# Reshaping a helical minibinder against the bacterio-opsin linked product

The target is the bacterio-opsin linked product from Halobacteria.

Target sequence: MFTVEQQATIDAPPGDVFSFLDDPRNHVKITPGLITVTDVEALASGGKRAKYRYKLAGVELVGTVEDIERVPERRLVQELTGAIDGTITYRLSGDDTTSLTYEAEYDLPDTVIESVLAPIAKAYNKREAAATVDNLTTFLEH

Starting binder: SLPLPEQLRIVEGYAAGYDRRIRALAEKIFAMQAAGEDASEEKEEADRLMDKRQELSHLAVRLERRIIAEEQQ

Folding the sequences together gives this model.
Amino acid sequence: MFTVEQQATIDAPPGDVFSFLDDPRNHVKITPGLITVTDVEALASGGKRAKYRYKLAGVELVGTVEDIERVPERRLVQELTGAIDGTITYRLSGDDTTSLTYEAEYDLPDTVIESVLAPIAKAYNKREAAATVDNLTTFLEH
Amino acid sequence: SLPLPEQLRIVEGYAAGYDRRIRALAEKIFAMQAAGEDASEEKEEADRLMDKRQELSHLAVRLERRIIAEEQQ
């Protein structure tokens, strides 16, 4: 079980930040290892489900991401299944600017944990989360 | 000066280079740990390479924003 937490202040209102995150195709623009997001399907709840293809230091991980909790402009919880099992939670607050908390808890497959990548996997994933949040901030600032 | 899409491809190439170096270093650390050797220096180098890799990721995002902005003008 890996856990990661990141925080940022984004110079954009929570509605803009939420709208960006709410489209799973936008995540390719901010998460460095995320290669593709395909088969995007709208759920009755208003959220999305899609297939992800992610590369961790050369190892390709494939699975499904699904919005399992959605509170517009305030919170988005995504469940990962397949090669990666876990959740990513985005919490938003503020008015003219956004205070963002990014929290992730997940298990990586044995092909990563028992491989030559094991010594760096935690540090690599922590940096991926930090990069995602930094990139989101940069992408939305004016 | 190079067109922005070409600059982005170059940055992505450098990032791929760092990924290969990070993977090679991870393999070395794995072997050292299996042999009971101290890999502290190798882990610190891996951290430095991962930091540089992150800087390239951020640069790539800034280039993507500029490309989008130029397409809207």

All structures and binding outcomes here are computed, and none has been measured experimentally.

## The helix 1 contacts and the face of helix 2

The first step pairs the binder swaps F30Q and A46S, and predicted binding falls below that of the starting design. That design remains the template, the best so far, on which each step builds. F30 lies against target S115, V116 and P119, while A46 grazes target I120. Neither replacement holds a steady contact, and the binder docks differently.

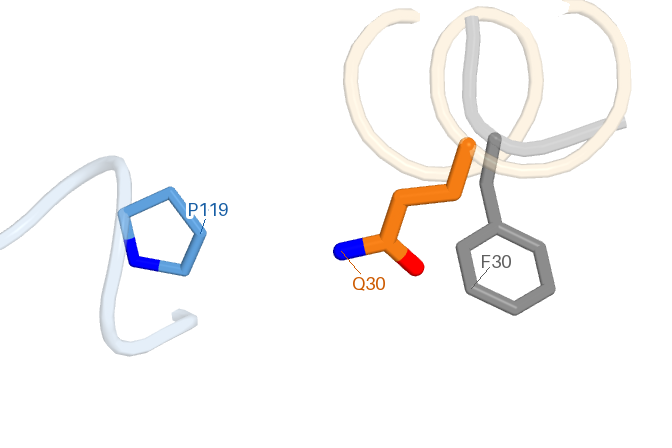
F30Q near target P119, with the old binder laid onto the new pose; old side chains are gray, new ones orange and target residues blue. The close-ups each come from a single predicted structure, whose polar contacts are dashed; the text counts only contacts that most of the models share.

Next come F30K, R53Y and R65K, which leave modeled binding about the same. The pose differs, though. K30 keeps target V116 and forms a salt bridge with target E114. Y53 exchanges a glancing contact with target P32 for a hydrogen bond to the target's A57 backbone. K65 bonds to the target backbone at V28 and L34, whereas arginine reaches T138 and E141. The template stays.

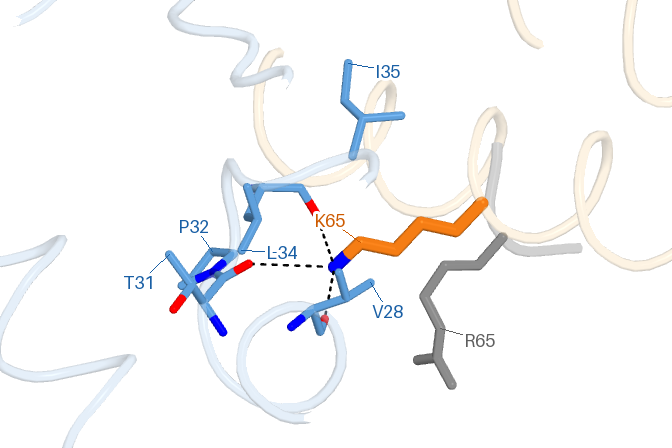
R65K with target V28, P32 and L34, the old binder laid onto the new pose.

With R23S, S57Y and E64L, the predicted complex seems far more loosely bound. In the template, R23 hydrogen-bonds to the target's A57 backbone, S57 touches target P32 and bonds to target N135, and E64 has no steady partner. The variant finds no reliable pose. Tyrosine may be too big for the serine's site, but the other swaps could contribute.

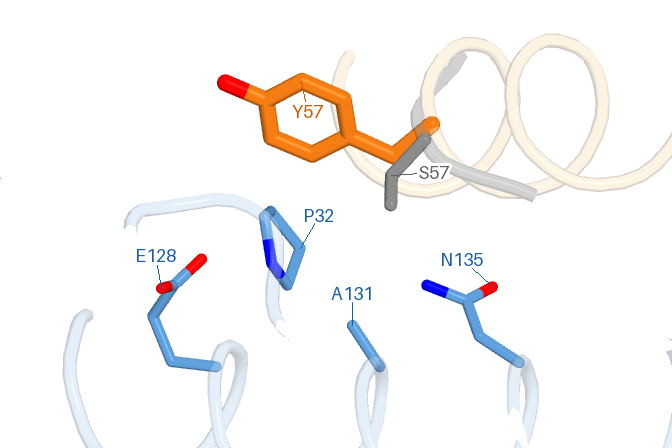
S57Y laid onto the earlier pose, beside target P32, E128, A131 and N135.

Binding-wise, the D19L and S57D variant is predicted to be essentially unchanged. Position 19 moves from brushing target Y124 to resting on target V116, and position 57 leaves target P32 and N135 for the fringe of target A57 and G58. This different docking says little about aspartate in the original site, and neither swap is kept.

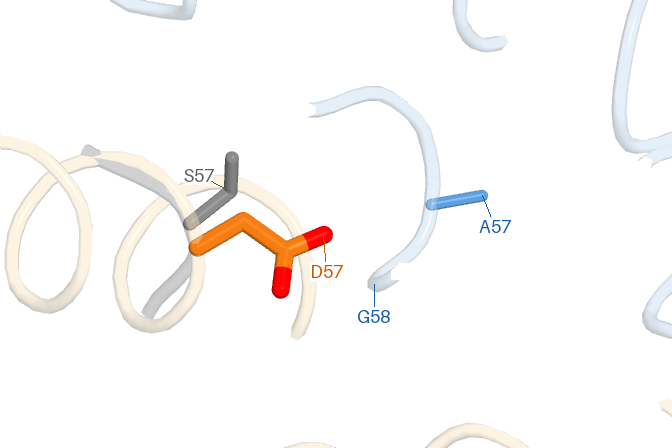
S57D near target A57 and G58, the old binder laid onto the new pose.

The F30V swap compromises predicted affinity. The ring that covers target S115, V116 and P119 is gone, and no dependable pose remains. A short, branched valine may not reach this patch, and it is also a weaker helix former.

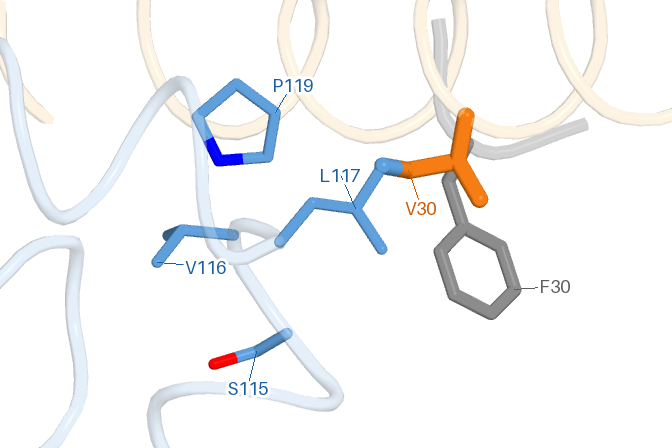
F30V beside target S115, V116, L117 and P119.

## Around target I120 and R127

D47E comes out about level with the template in computed binding. The longer acid preserves the salt bridge to target R127, but the pose shifts. Binder H58 gains target P32, while helix 1 loses contacts at target V116, L117 and P119. The swap is set aside.

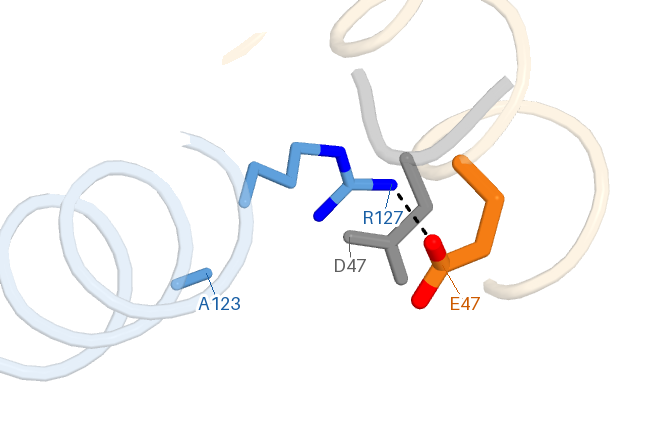
D47E with target A123 and R127.

According to the model, D47F with S57Y greatly decreases binding. Aromatic rings replace the side chains that pair with target R127 and N135, and the binder cannot be placed with confidence. Both steps containing S57Y fare badly, though neither isolates it.

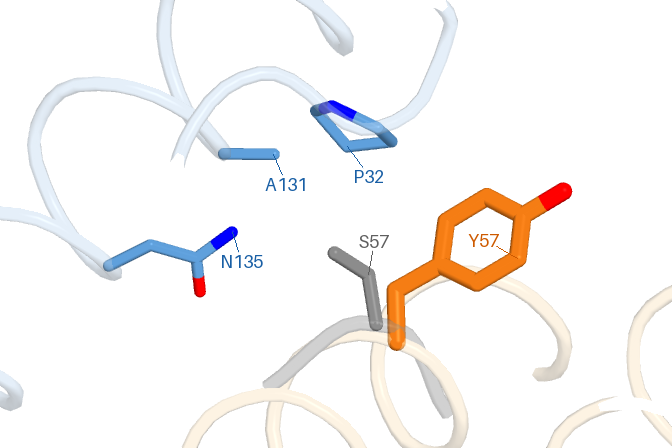
S57Y laid onto the earlier pose, near target P32, A131 and N135.

With A26K and D47T, the modeled complex seems more loosely bound. A26 normally tucks against target L117 and I120, probably an awkward place for a long, charged lysine, and threonine cannot form the salt bridge to target R127. The variant's pose is uncertain, and either swap could be responsible.

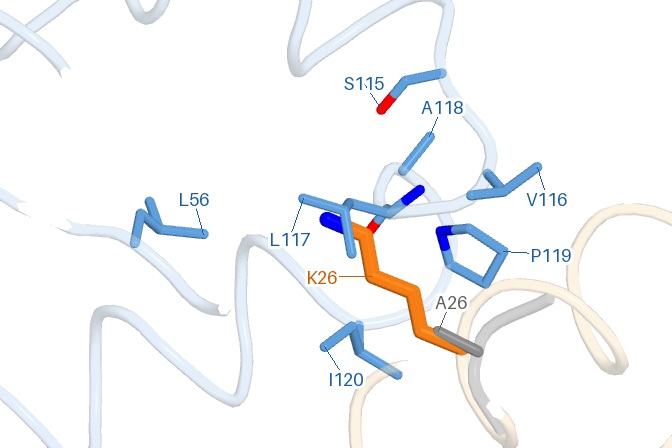
A26K laid onto the earlier pose, among target residues including L56, L117 and I120.

For the A26G and D51W variant, predicted binding is severely impaired. Glycine removes the methyl group facing target L117 and I120 and tends to loosen helices, while tryptophan removes D51's salt bridge to target R127. No clear pose emerges.

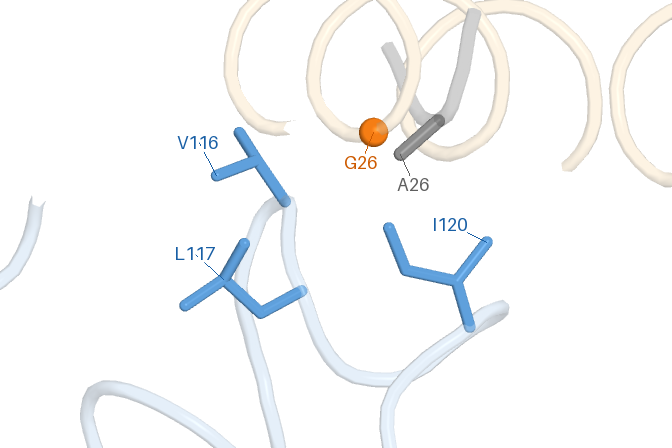
A26G facing target V116, L117 and I120.

The A46W swap lowers expected affinity. Alanine only skims target I120, but tryptophan yields no convincing pose at all. I would infer that there is too little room for an indole ring.

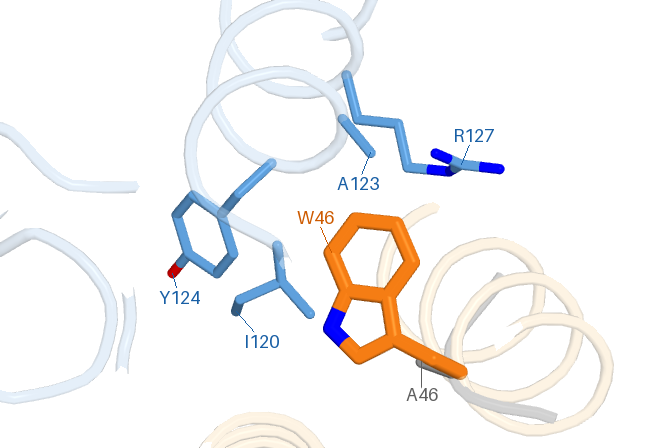
A46W laid onto the earlier pose, with target I120, A123, Y124 and R127.

## The target's C-terminal end and the binder's periphery

R65D puts predicted binding far below the template's. Arginine lies along target T138 and F139 and hydrogen-bonds to the target backbone at T138 and E141. Aspartate is shorter and cannot donate to backbone carbonyls, which may be why the variant has no settled pose.

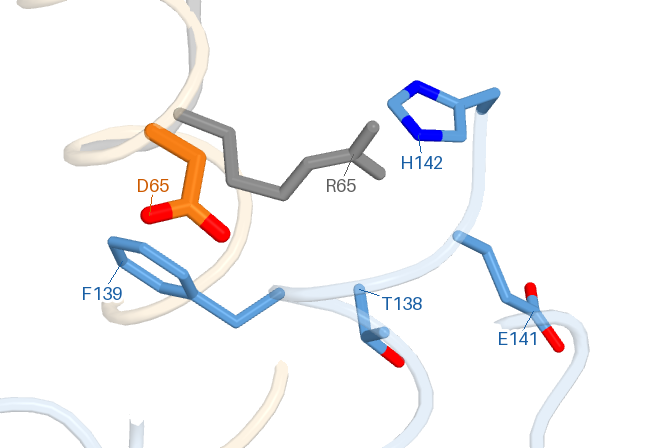
R65D laid onto the earlier pose, beside target T138, F139, E141 and H142.

In the model, L25V increases binding, and this variant becomes the template. Neither side chain steadily touches the target, and binder R65 even loses its bond to the target's E141 backbone. The contacts do not explain the gain.

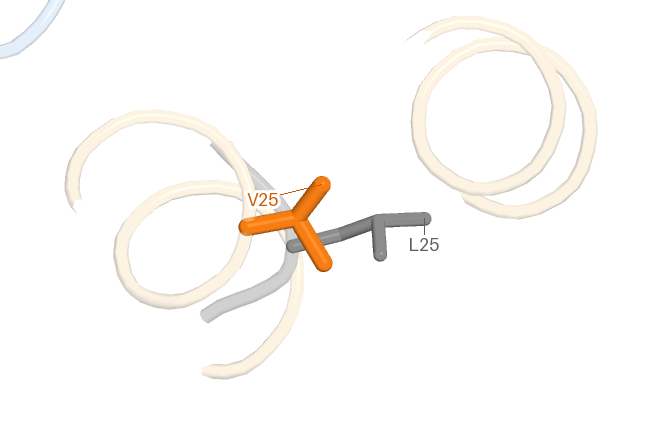
L25V, with no target residue close enough to draw.

## The middle of helix 2 and positions around it

With D47N, Q54M and A69E, the predicted complex seems far more tightly bound, and all three enter the template. N47 replaces the salt bridge to target R127 with a hydrogen bond and packing. Where Q54 meets only target R127, M54 nestles among target P32, Y124, R127, E128 and A131. Position 69 has no steady contact either way.

Elsewhere, binder S57 and H58 engage target N135, and binder R23 touches target A57. A flexible, nonpolar methionine filling a hollow is an attractive explanation, but no variant separates it from the other swaps.

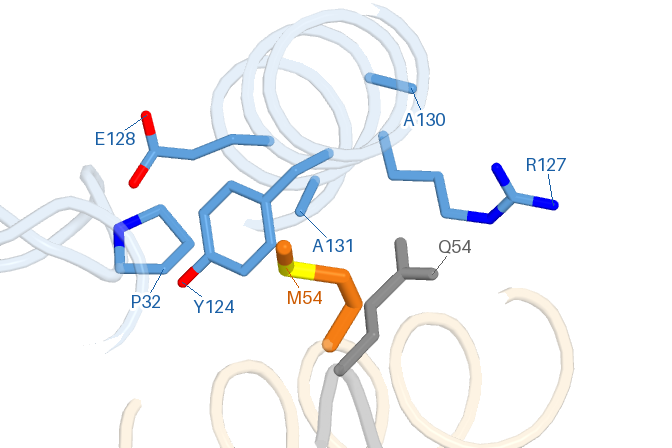
Q54M among target P32, Y124, R127, E128 and A131.

Binding-wise, the S57T and H58L variant is predicted to be badly impaired. T57 still touches target P32 but loses the hydrogen bond to target N135. Histidine rests on target N135 and T138 and bonds to the latter, whereas leucine turns to target A131, which binder M54 no longer contacts. This polar patch appears to want hydrogen-bonding partners in a particular geometry.

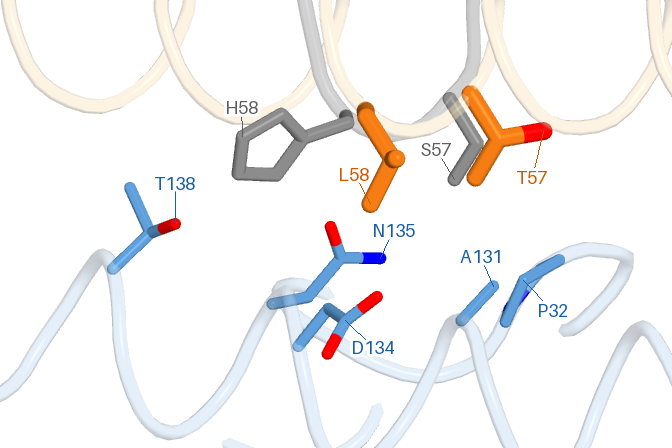
S57T and H58L with target P32, A131, D134, N135 and T138.

Together, L8K and E55A boost predicted affinity, and both are carried forward. Neither position holds a target contact before or after, and binder R23 slips off target A57. The pair makes the binder more positive and alanine favors helices, but the contacts themselves offer no explanation.

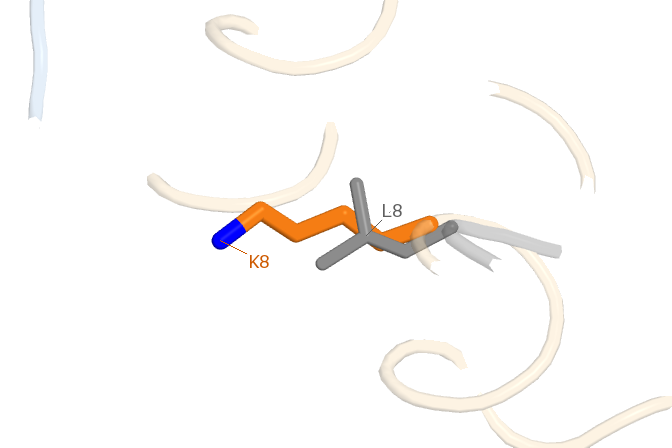
L8K, with no target residue near enough to show.

## Helix 1 along target V116

F30Q, this time alone, is about level with the template in predicted binding and is not kept. Glutamine gives up target P119, stays against target V116 and hydrogen-bonds to the target's S115 backbone. Binder I22 gains target I120 as binder A26 loses target L117. The ring is therefore dispensable in this template, and the contrast with valine suggests that reach may matter more. The first step's loss could reflect A46S or the older template.

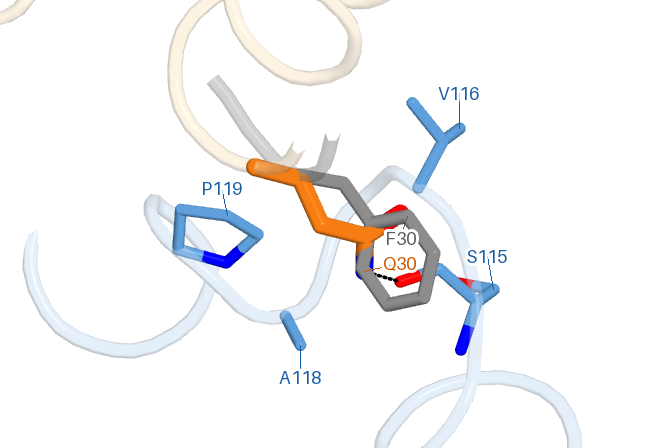
F30Q beside target S115, V116, A118 and P119.

According to the model, R23E with E27P leaves binding largely unaffected, so the template stands. Position 23 moves from target L117 to target A57 and G58, bonding to the latter's backbone, and P27 retains the contact with target V116. Binder D19 loses target A57, while binder V61 gains target T138. Proline usually disrupts helices, so I would not generalize from this tolerance.

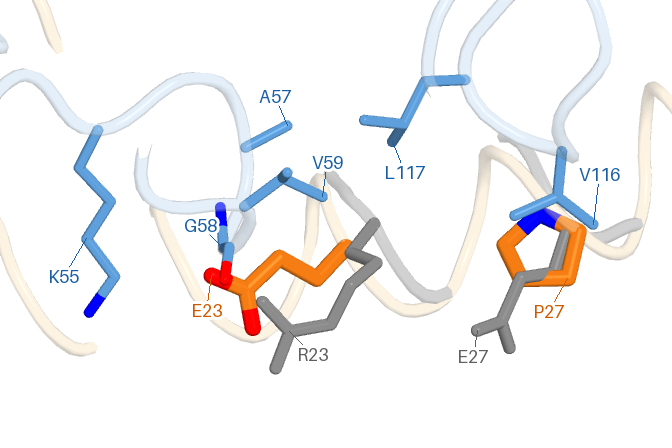
R23E and E27P with target residues including A57, G58, V116 and L117.

## Helix 2 from target R127 to F139

With N47Y and R65W, the computed complex seems far more loosely bound. Y47 leaves target R127 for target I120 and A123. W65 lies against target N135, T138 and F139 and bonds to the target's K29 backbone, but arginine's bonds to the target backbone at T138, F139 and E141 disappear. Binder M54 loses target A131, and binder S57 and H58 lose target N135. A new salt bridge from binder R62 to target D134 apparently cannot compensate.

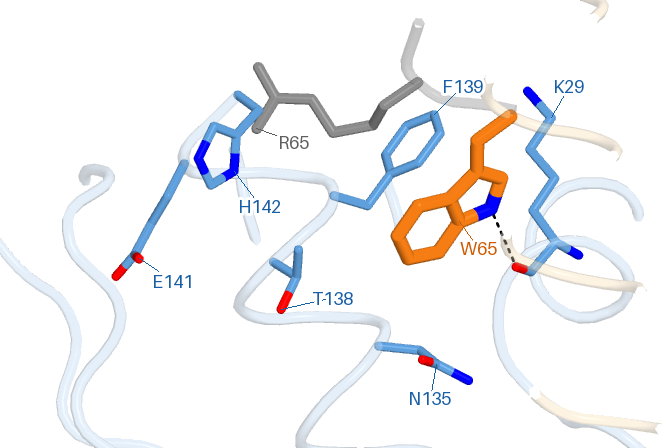
R65W among target residues including K29, N135, T138 and F139.

For the D51M variant, expected binding is strongly impaired. Methionine leans on target Y124 and R127 but cannot make aspartate's salt bridge to the latter. The pose shifts: binder D19 moves from target A57 to target K55 and G58, A26 loses target I120, and I29 replaces E27 against target V116. This single swap suggests that the charge pair helps hold both helices in register.

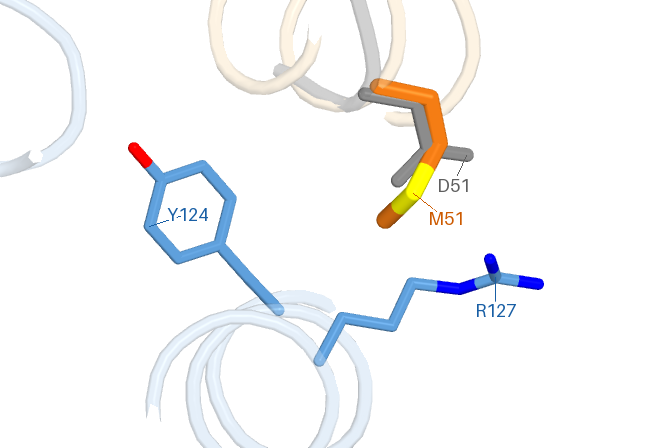
D51M with target Y124 and R127, the old binder laid onto the new pose.

## The whole interface

The best design carries L8K, L25V, D47N, Q54M, E55A and A69E. It is predicted to bind far better than the start, with a confidently modeled interface.

Final binder: SLPLPEQKRIVEGYAAGYDRRIRAVAEKIFAMQAAGEDASEEKEEANRLMDKRMALSHLAVRLERRIIEEEQQ

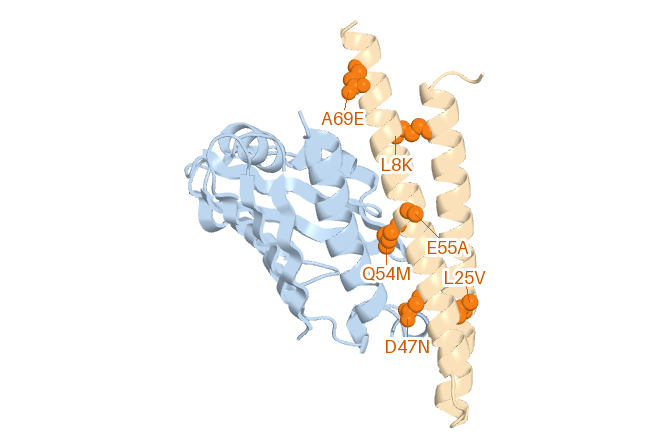
The final complex, with the target pale blue, the binder pale orange and side chains that differ from the start as orange spheres.

The predictions favor a binder whose second helix surrounds target R127, with an acid at 51, asparagine or an acid at 47, and methionines at 50 and 54 packing alongside. Farther along, they favor a small serine at 57 and histidine at 58 to hydrogen-bond with target N135 and T138. Arginine at 65 reaches the target's C-terminal backbone, while binder V61 and I68 cover target F139.

On helix 1, they favor keeping a small alanine at 26 against target L117 and I120, and a side chain with reach at 30, such as phenylalanine or glutamine, against target V116. Single swaps argue against valine at 30, tryptophan at 46, methionine at 51 and aspartate at 65. Combined swaps argue, less directly, against aromatics at 47, 57 and 65, and against disturbing the hydrogen bonds at 57 and 58.